# Minibinder design against a Chloroflexota DUF4166 domain-containing protein

Target sequence: MDERLTPPDEPETVVSGLFTTRHRLETGAGLRGEFTFPAFRSVVRFRTPEGREWTARRVDWWRGEYELREGETVVATARPRRFLRREVEVEFGGRSYTLRPVRFWGRAWRLSDGEGNALMEVHPKGLLRRGARLEVRAPVDLPLAVFTYYLVYTLWQQETAAAAASH

Starting binder sequence: SLKEILIEIMRAARPSFQAFKQRFAAALGKIYDDGDDGDTEEAVLEMQEEFERLEEIMESLAERVEEIIEQ

In silico complex, binder last:
């Protein structure tokens, strides 16, 4: 398997499970790996068919920071930039990326490089469907794509929780 | 009927717990920002660690509920 997602790939996540969920990242070329999202625990795992594994989690809650690890090595980090703009800065491979909504009130998110070029978008499958479709616009390293999906799905979960609390 | 009740309780519990976690994390951020010494940072870390223990307890409960439902 190629360690990158590239056009014309149209990856999607296929979600199963009741409380703990598993999200299979599937492409036309086959299964790229599977996320395990625990029901309450904060550490999310992604494992490839070849046996590589990354873990993602929120680390310094007071700073709102997230990280992706391979073993004990931090390979990516993310932090919110501005509360009002729903913008997340992502660091990976010594480079900076921006994750932000495609539309102000929309649920789709776009990952862009430091020059503003769109690399990938994460779109919800629909109101009654779990998971996402990924629109790949340029080559994206698999760990960066994995982390991006984790961040987007986590942000979606936070939005759902906030709506429930406001009842 | 018991299985349906357990499913309903767990489904309601997840978003409520996540909302609580969000408020807890925001409070930690405010405490950290208002403090300016190493004792404050250590206390915030300890509070996060305690919350993470609660997450493990809730996860164990979810696993047990799934086992009951699948039988």

None of these binders was made or assayed, and every structure and binding effect is a prediction.

## Trial 1: E59F

The predicted grip of the E59F variant on the target loosened relative to the starting design. Binder E59, on helix 2, had hydrogen-bonded to target T20 and to the loop backbone at A39, F40 and R41. Phenylalanine only packed against target P38 and R41. Its ring cannot accept those bonds, which probably explained the decline.

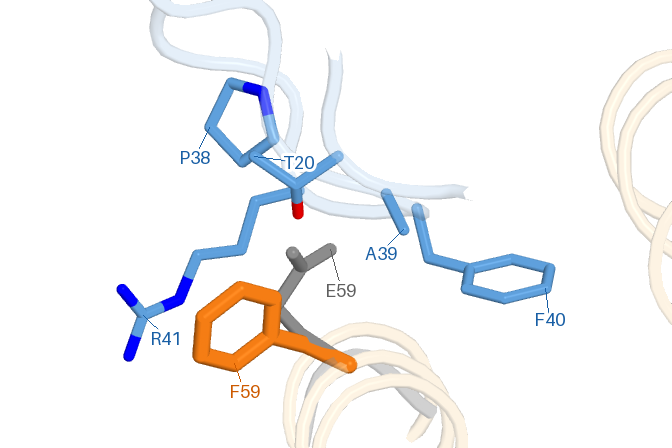
E59F near target T20 and P38 to R41, with the old side chain gray, the new one orange and target residues blue. Here and below, any dashes link polar atoms that lie close in one sampled model; only those that persist from model to model count as bonds in the text.

## Trial 2: Q18H, A19F, M58I, E63F

Per the model, binding after these mutations moved sharply downward. On helix 1, binder H18 gained a hydrogen bond to the target's A39 backbone, and binder F19 extended its packing from target A161 to A162 and A165. On helix 2, I58 still met target F40, but F63 had no stable partner. Salt bridges from binder E52 and E56 to target R57 and R41 vanished, perhaps outweighing the gains.

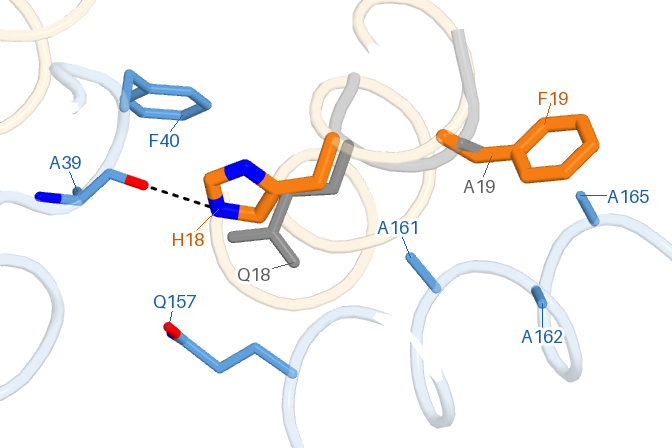
A19F and Q18H with target A39, F40, Q157, A161, A162 and A165.

## Trial 3: R11I, E66V

What the R11I/E66V variant did to predicted binding was reduce it. The binder also adopted a different pose. Its R11 had grazed target L18 and F19, whereas I11 lay against target F83, L84, R86 and F104. Binder E66 had hydrogen-bonded to the backbone of target F19 and T20, but V66 merely brushed R85. Trading a polar anchor for hydrophobic surface may have encouraged the shift.

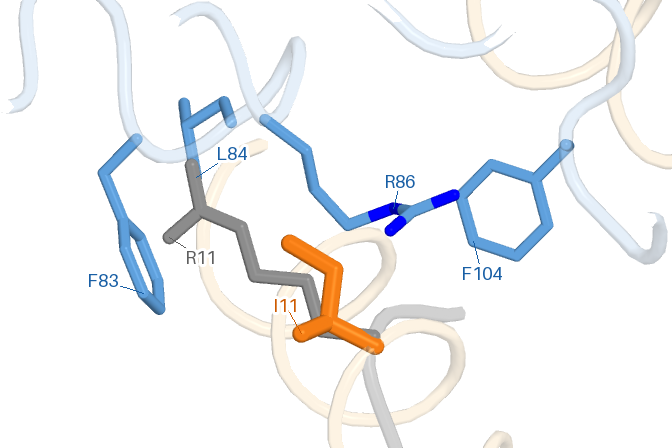
R11I with target F83, L84, R86 and F104, the old binder laid onto the new pose.

## Trial 4: M10V

In silico, M10V raised affinity for the target, and the variant became the running best. Like methionine, valine on helix 1 packed against target F19 and F40. Elsewhere, binder E41 gained a salt bridge to target R63, while binder Q48 and E66 each lost a backbone hydrogen bond. A compact side chain may have fitted the rings better, though the contacts offered no clear explanation.

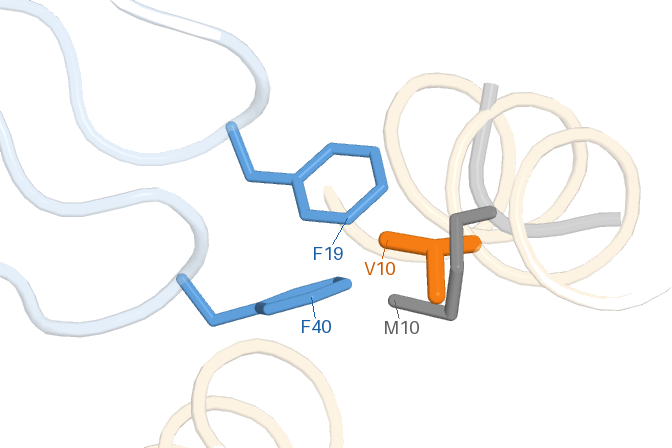
M10V beside target F19 and F40.

## Trial 5: I7Q, F51L, E52D, E56R

This variant's computed grip loosened greatly compared with the running best, and it had no reliable pose. Binder I7 had lightly touched target F19, F51 and E52 had rested on target W61, and E56 had paired with target R41. Shorter side chains could have uncovered the tryptophan, and arginine could have repelled R41, but these effects were not separated.

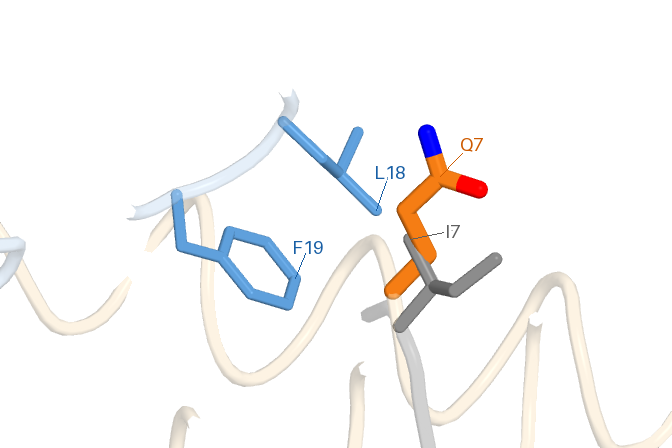
I7Q near target L18 and F19.

## Trial 6: Q18L, Q22L, Q48I, E66M

Modelled binding after these mutations fell far below the running best, leaving the binder's placement uncertain. Binder Q18 had packed against target A161, while Q22, Q48 and E66 had hydrogen-bonded to the backbone of target Q158, W61 and F19, respectively. The nonpolar replacements could not supply such bonds, a plausible shared cause.

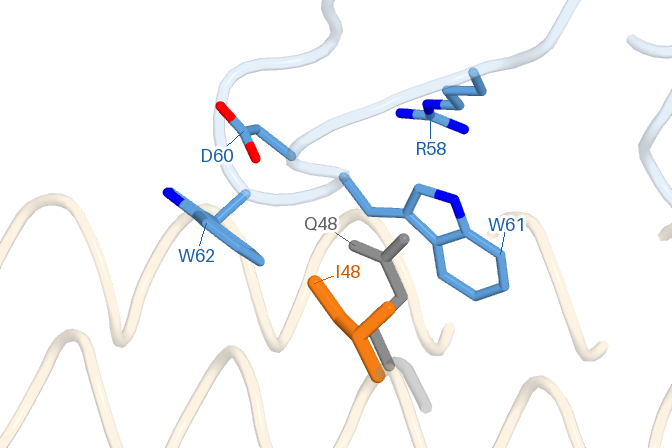
Q48I with target R58, D60, W61 and W62, the variant laid onto the earlier design's pose.

## Trial 7: V10Y, R14V, E59V, E66F

The predicted effect of these mutations was to reduce binding severely, and no dependable pose emerged. Binder V10 and R14 had both packed against target F40, where tyrosine may have been too large and valine too short. The other mutations removed both carboxylates that had bound the target's loop backbone.

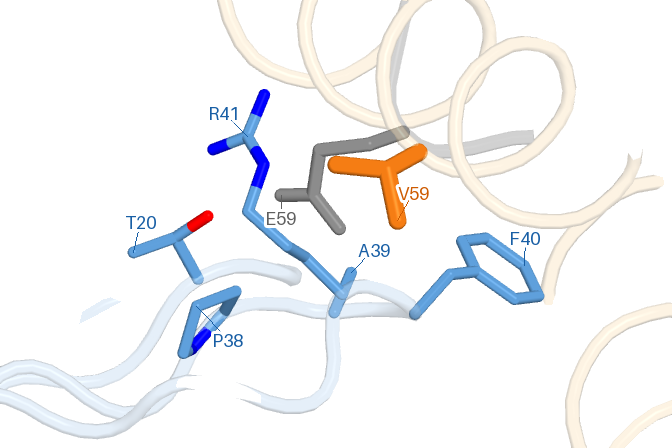
E59V with target T20 and P38 to R41, the variant laid onto the earlier design's pose.

## Trial 8: E66K

In silico, E66K greatly lowered affinity, and the binder could not be placed with confidence. Glutamate, near the end of helix 2, had packed against target F19 and hydrogen-bonded to its backbone. Lysine reversed the charge and could not accept a hydrogen bond, suggesting that a long polar side chain alone was insufficient.

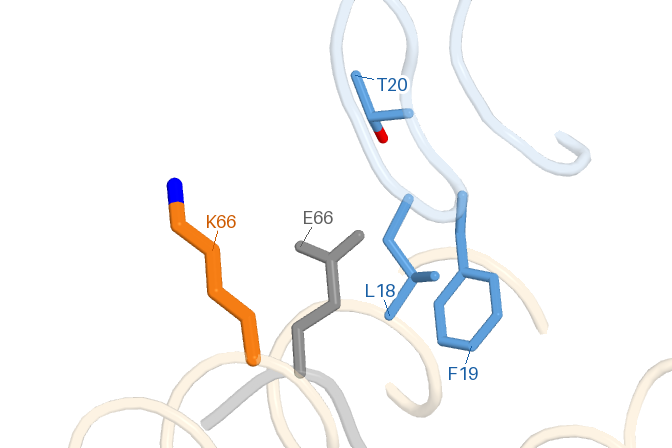
E66K with target L18, F19 and T20, the variant laid onto the earlier design's pose.

## Trial 9: L28F, E41D

The expected grip of the L28F/E41D variant loosened drastically, and its pose was unresolved. Binder L28, on helix 1, had lain against target W61 and W62. Binder E41, on helix 2, had touched W62 and paired with target R63. Phenylalanine may have crowded the tryptophans, or aspartate may have fallen short of the arginine.

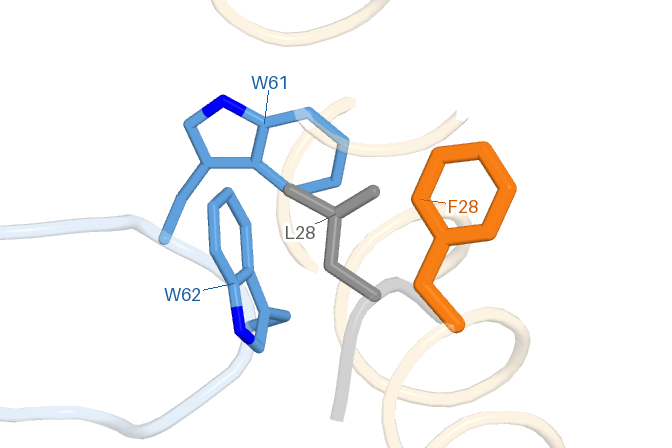
L28F beside target W61 and W62.

## Trial 10: I69W

Per the model, binding after I69W moved downward. Isoleucine, at the binder's C-terminal end, had packed against target F19, whereas tryptophan kept no lasting contact. Binder E66 picked up packing on target L18, but this apparently did not compensate for the lost nonpolar contact.

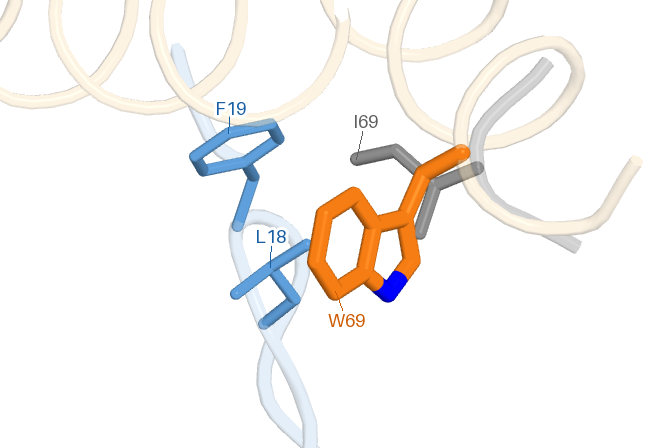
I69W near target L18 and F19.

## Trial 11: E66Y

What E66Y did to computed binding was cut it sharply, leaving no trustworthy pose. Binder E66 had both touched target F19 and bonded to its backbone, and a ring with a hydroxyl was evidently no substitute. Together with E66K, this suggested a preference for glutamate's charge and shape.

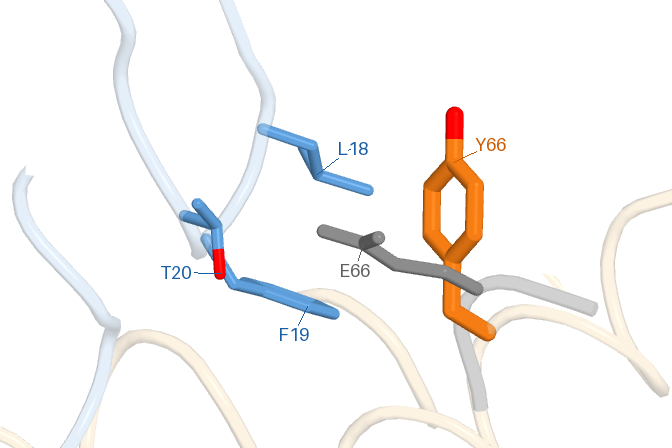
E66Y with target L18, F19 and T20, the variant laid onto the earlier design's pose.

## Trial 12: V44L, A62S

In silico, V44L with A62S raised affinity, and both were carried into the new running best. These helix 2 positions kept their partners: binder L44 packed against target W62, and binder S62 against target F19 and F40. Leucine may have covered the tryptophan more fully while serine stayed small enough to fit, but the unchanged contacts left the cause open.

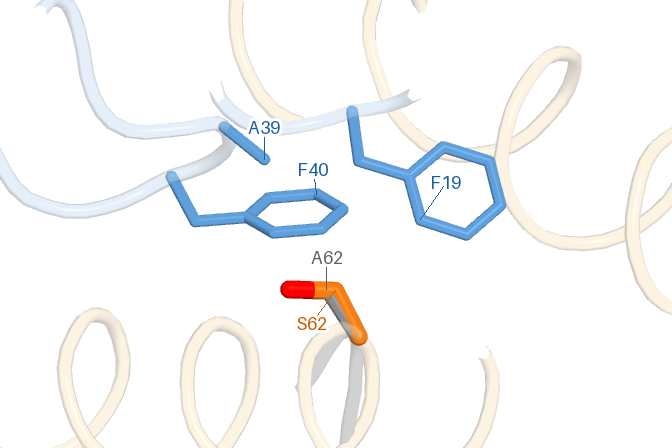
A62S with target F19, A39 and F40.

## Trial 13: L45R

The predicted grip of the L45R variant neither tightened nor loosened appreciably, so leucine stayed. On helix 2, arginine preserved the packing against target W62 and added a salt bridge to target D60. The cost of pulling charged groups out of water may have offset the new attraction.

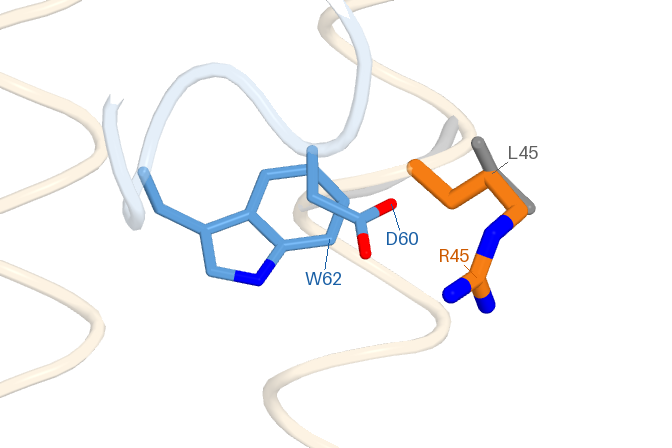
L45R with target D60 and W62.

## Trial 14: R11L, R14K, Q18F, E56D

Per the model, binding after these mutations moved upward, and all four entered the running best. Binder L11 packed against target F19, which arginine had only skimmed. Where binder R14 had contacted just target F40, K14 also reached A39 and F19 and hydrogen-bonded to the F19 backbone. Binder F18 spread from target A161 onto Q157 and Q158 of the same helix, while D56 retained the salt bridge to target R41.

Binder A13 also gained packing on target F40, and Q22 a hydrogen bond to target R58. Broader coverage by helix 1 probably helped, though no mutation could be credited individually.

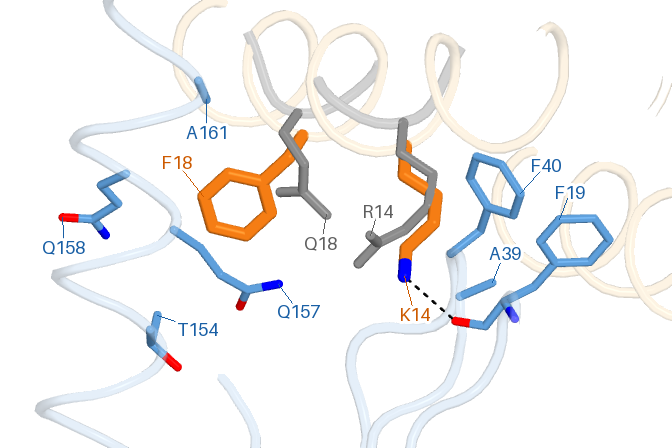
R14K and Q18F with target F19, A39, F40, T154, Q157, Q158 and A161.

## Trial 15: K14I, F17W, K21Y, D56Y

The modelled effect of this set was a steep reduction in binding. Binder I14, W17 and Y21 kept their predecessors' packing partners, including target F40 and W61. However, the two lysines' hydrogen bonds, to the target's F19 backbone and to S42, disappeared. Binder Y56 scarcely reached target R41, ending that salt bridge, and binder I7 lost target F19. Packing apparently could not replace the polar links.

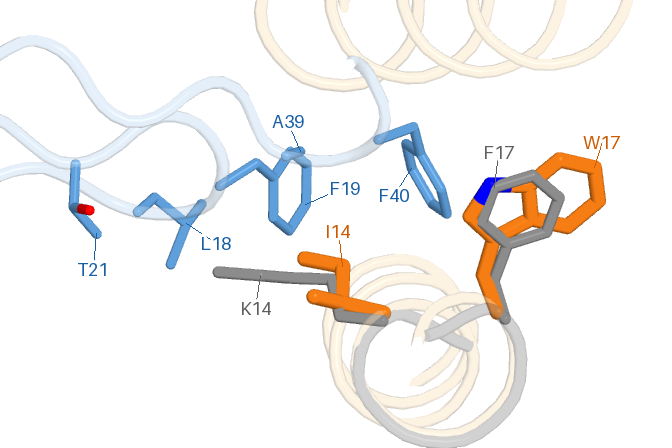
K14I and F17W with target L18, F19, T21, A39 and F40.

## Trial 16: A13R, A25Y, E41A, S62K

In silico, these mutations lowered affinity by a wide margin and yielded no convincing pose. Binder A13, A25 and S62 had been small residues set against target rings: F40, W61, and both F19 and F40, respectively. Their bulky replacements may have held the surfaces apart, while E41A removed the partner of target R63.

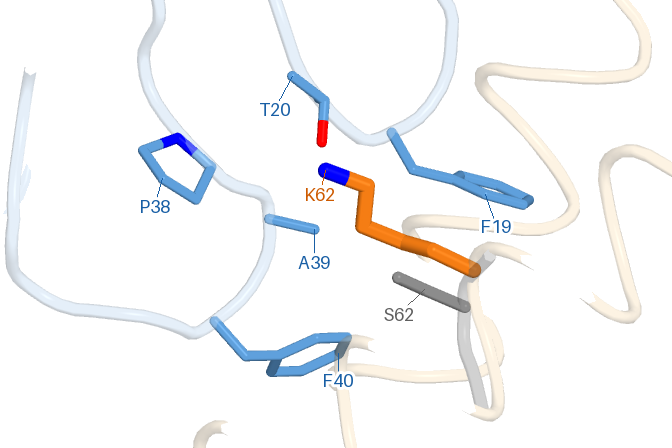
S62K with target F19, T20, P38, A39 and F40, the variant laid onto the earlier design's pose.

## What the predictions favored

The overall best design came from trial 14 and carried M10V, R11L, R14K, Q18F, V44L, E56D and A62S. It was predicted to bind far better than the start, with a confidently modelled interface.

Final binder sequence: SLKEILIEIVLAAKPSFFAFKQRFAAALGKIYDDGDDGDTEEALLEMQEEFERLEDIMESLSERVEEIIEQ

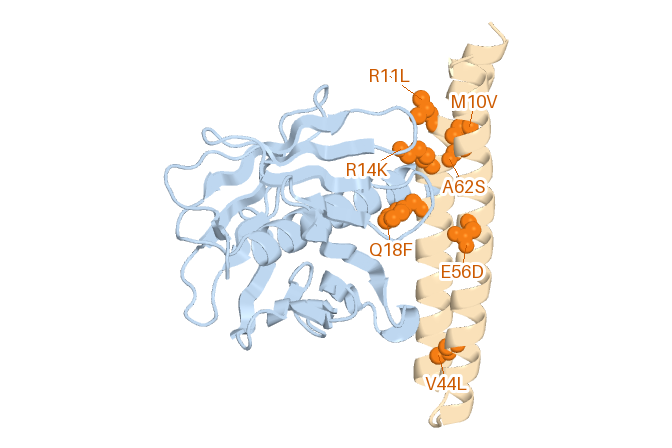
The final complex, with the target pale blue, the binder pale orange and side chains that differ from the start as orange spheres.

The predictions favored close, mostly nonpolar packing around two aromatic patches. Target F19 and F40 were covered by binder I7, V10, L11, F17, M58, V65 and I69, with small residues at 13 and 62. Target W61 and W62 were covered by binder F24, A25, L28, Y32, L44, L45 and F51. Binder F18 added a ring against the target helix at Q157 to A161.

Around these patches, the models favored specific polar partners. Binder E59 bound target T20 and the A39 to R41 backbone, K14 the F19 backbone, Q48 the W61 backbone, and K21 and E55 target S42. Acidic binder residues 56 and 63 paired with target R41, and binder E41 with target R63. Glutamate was preferred at binder position 66, although it kept only its packing on target F19 in the final model.

The predictions argued against replacing E59 or E66 and against tryptophan at 69. Less certainly, since the mutations came in groups, they disfavored enlarging the small residues that faced the target's rings or trading other polar contacts for hydrophobic bulk.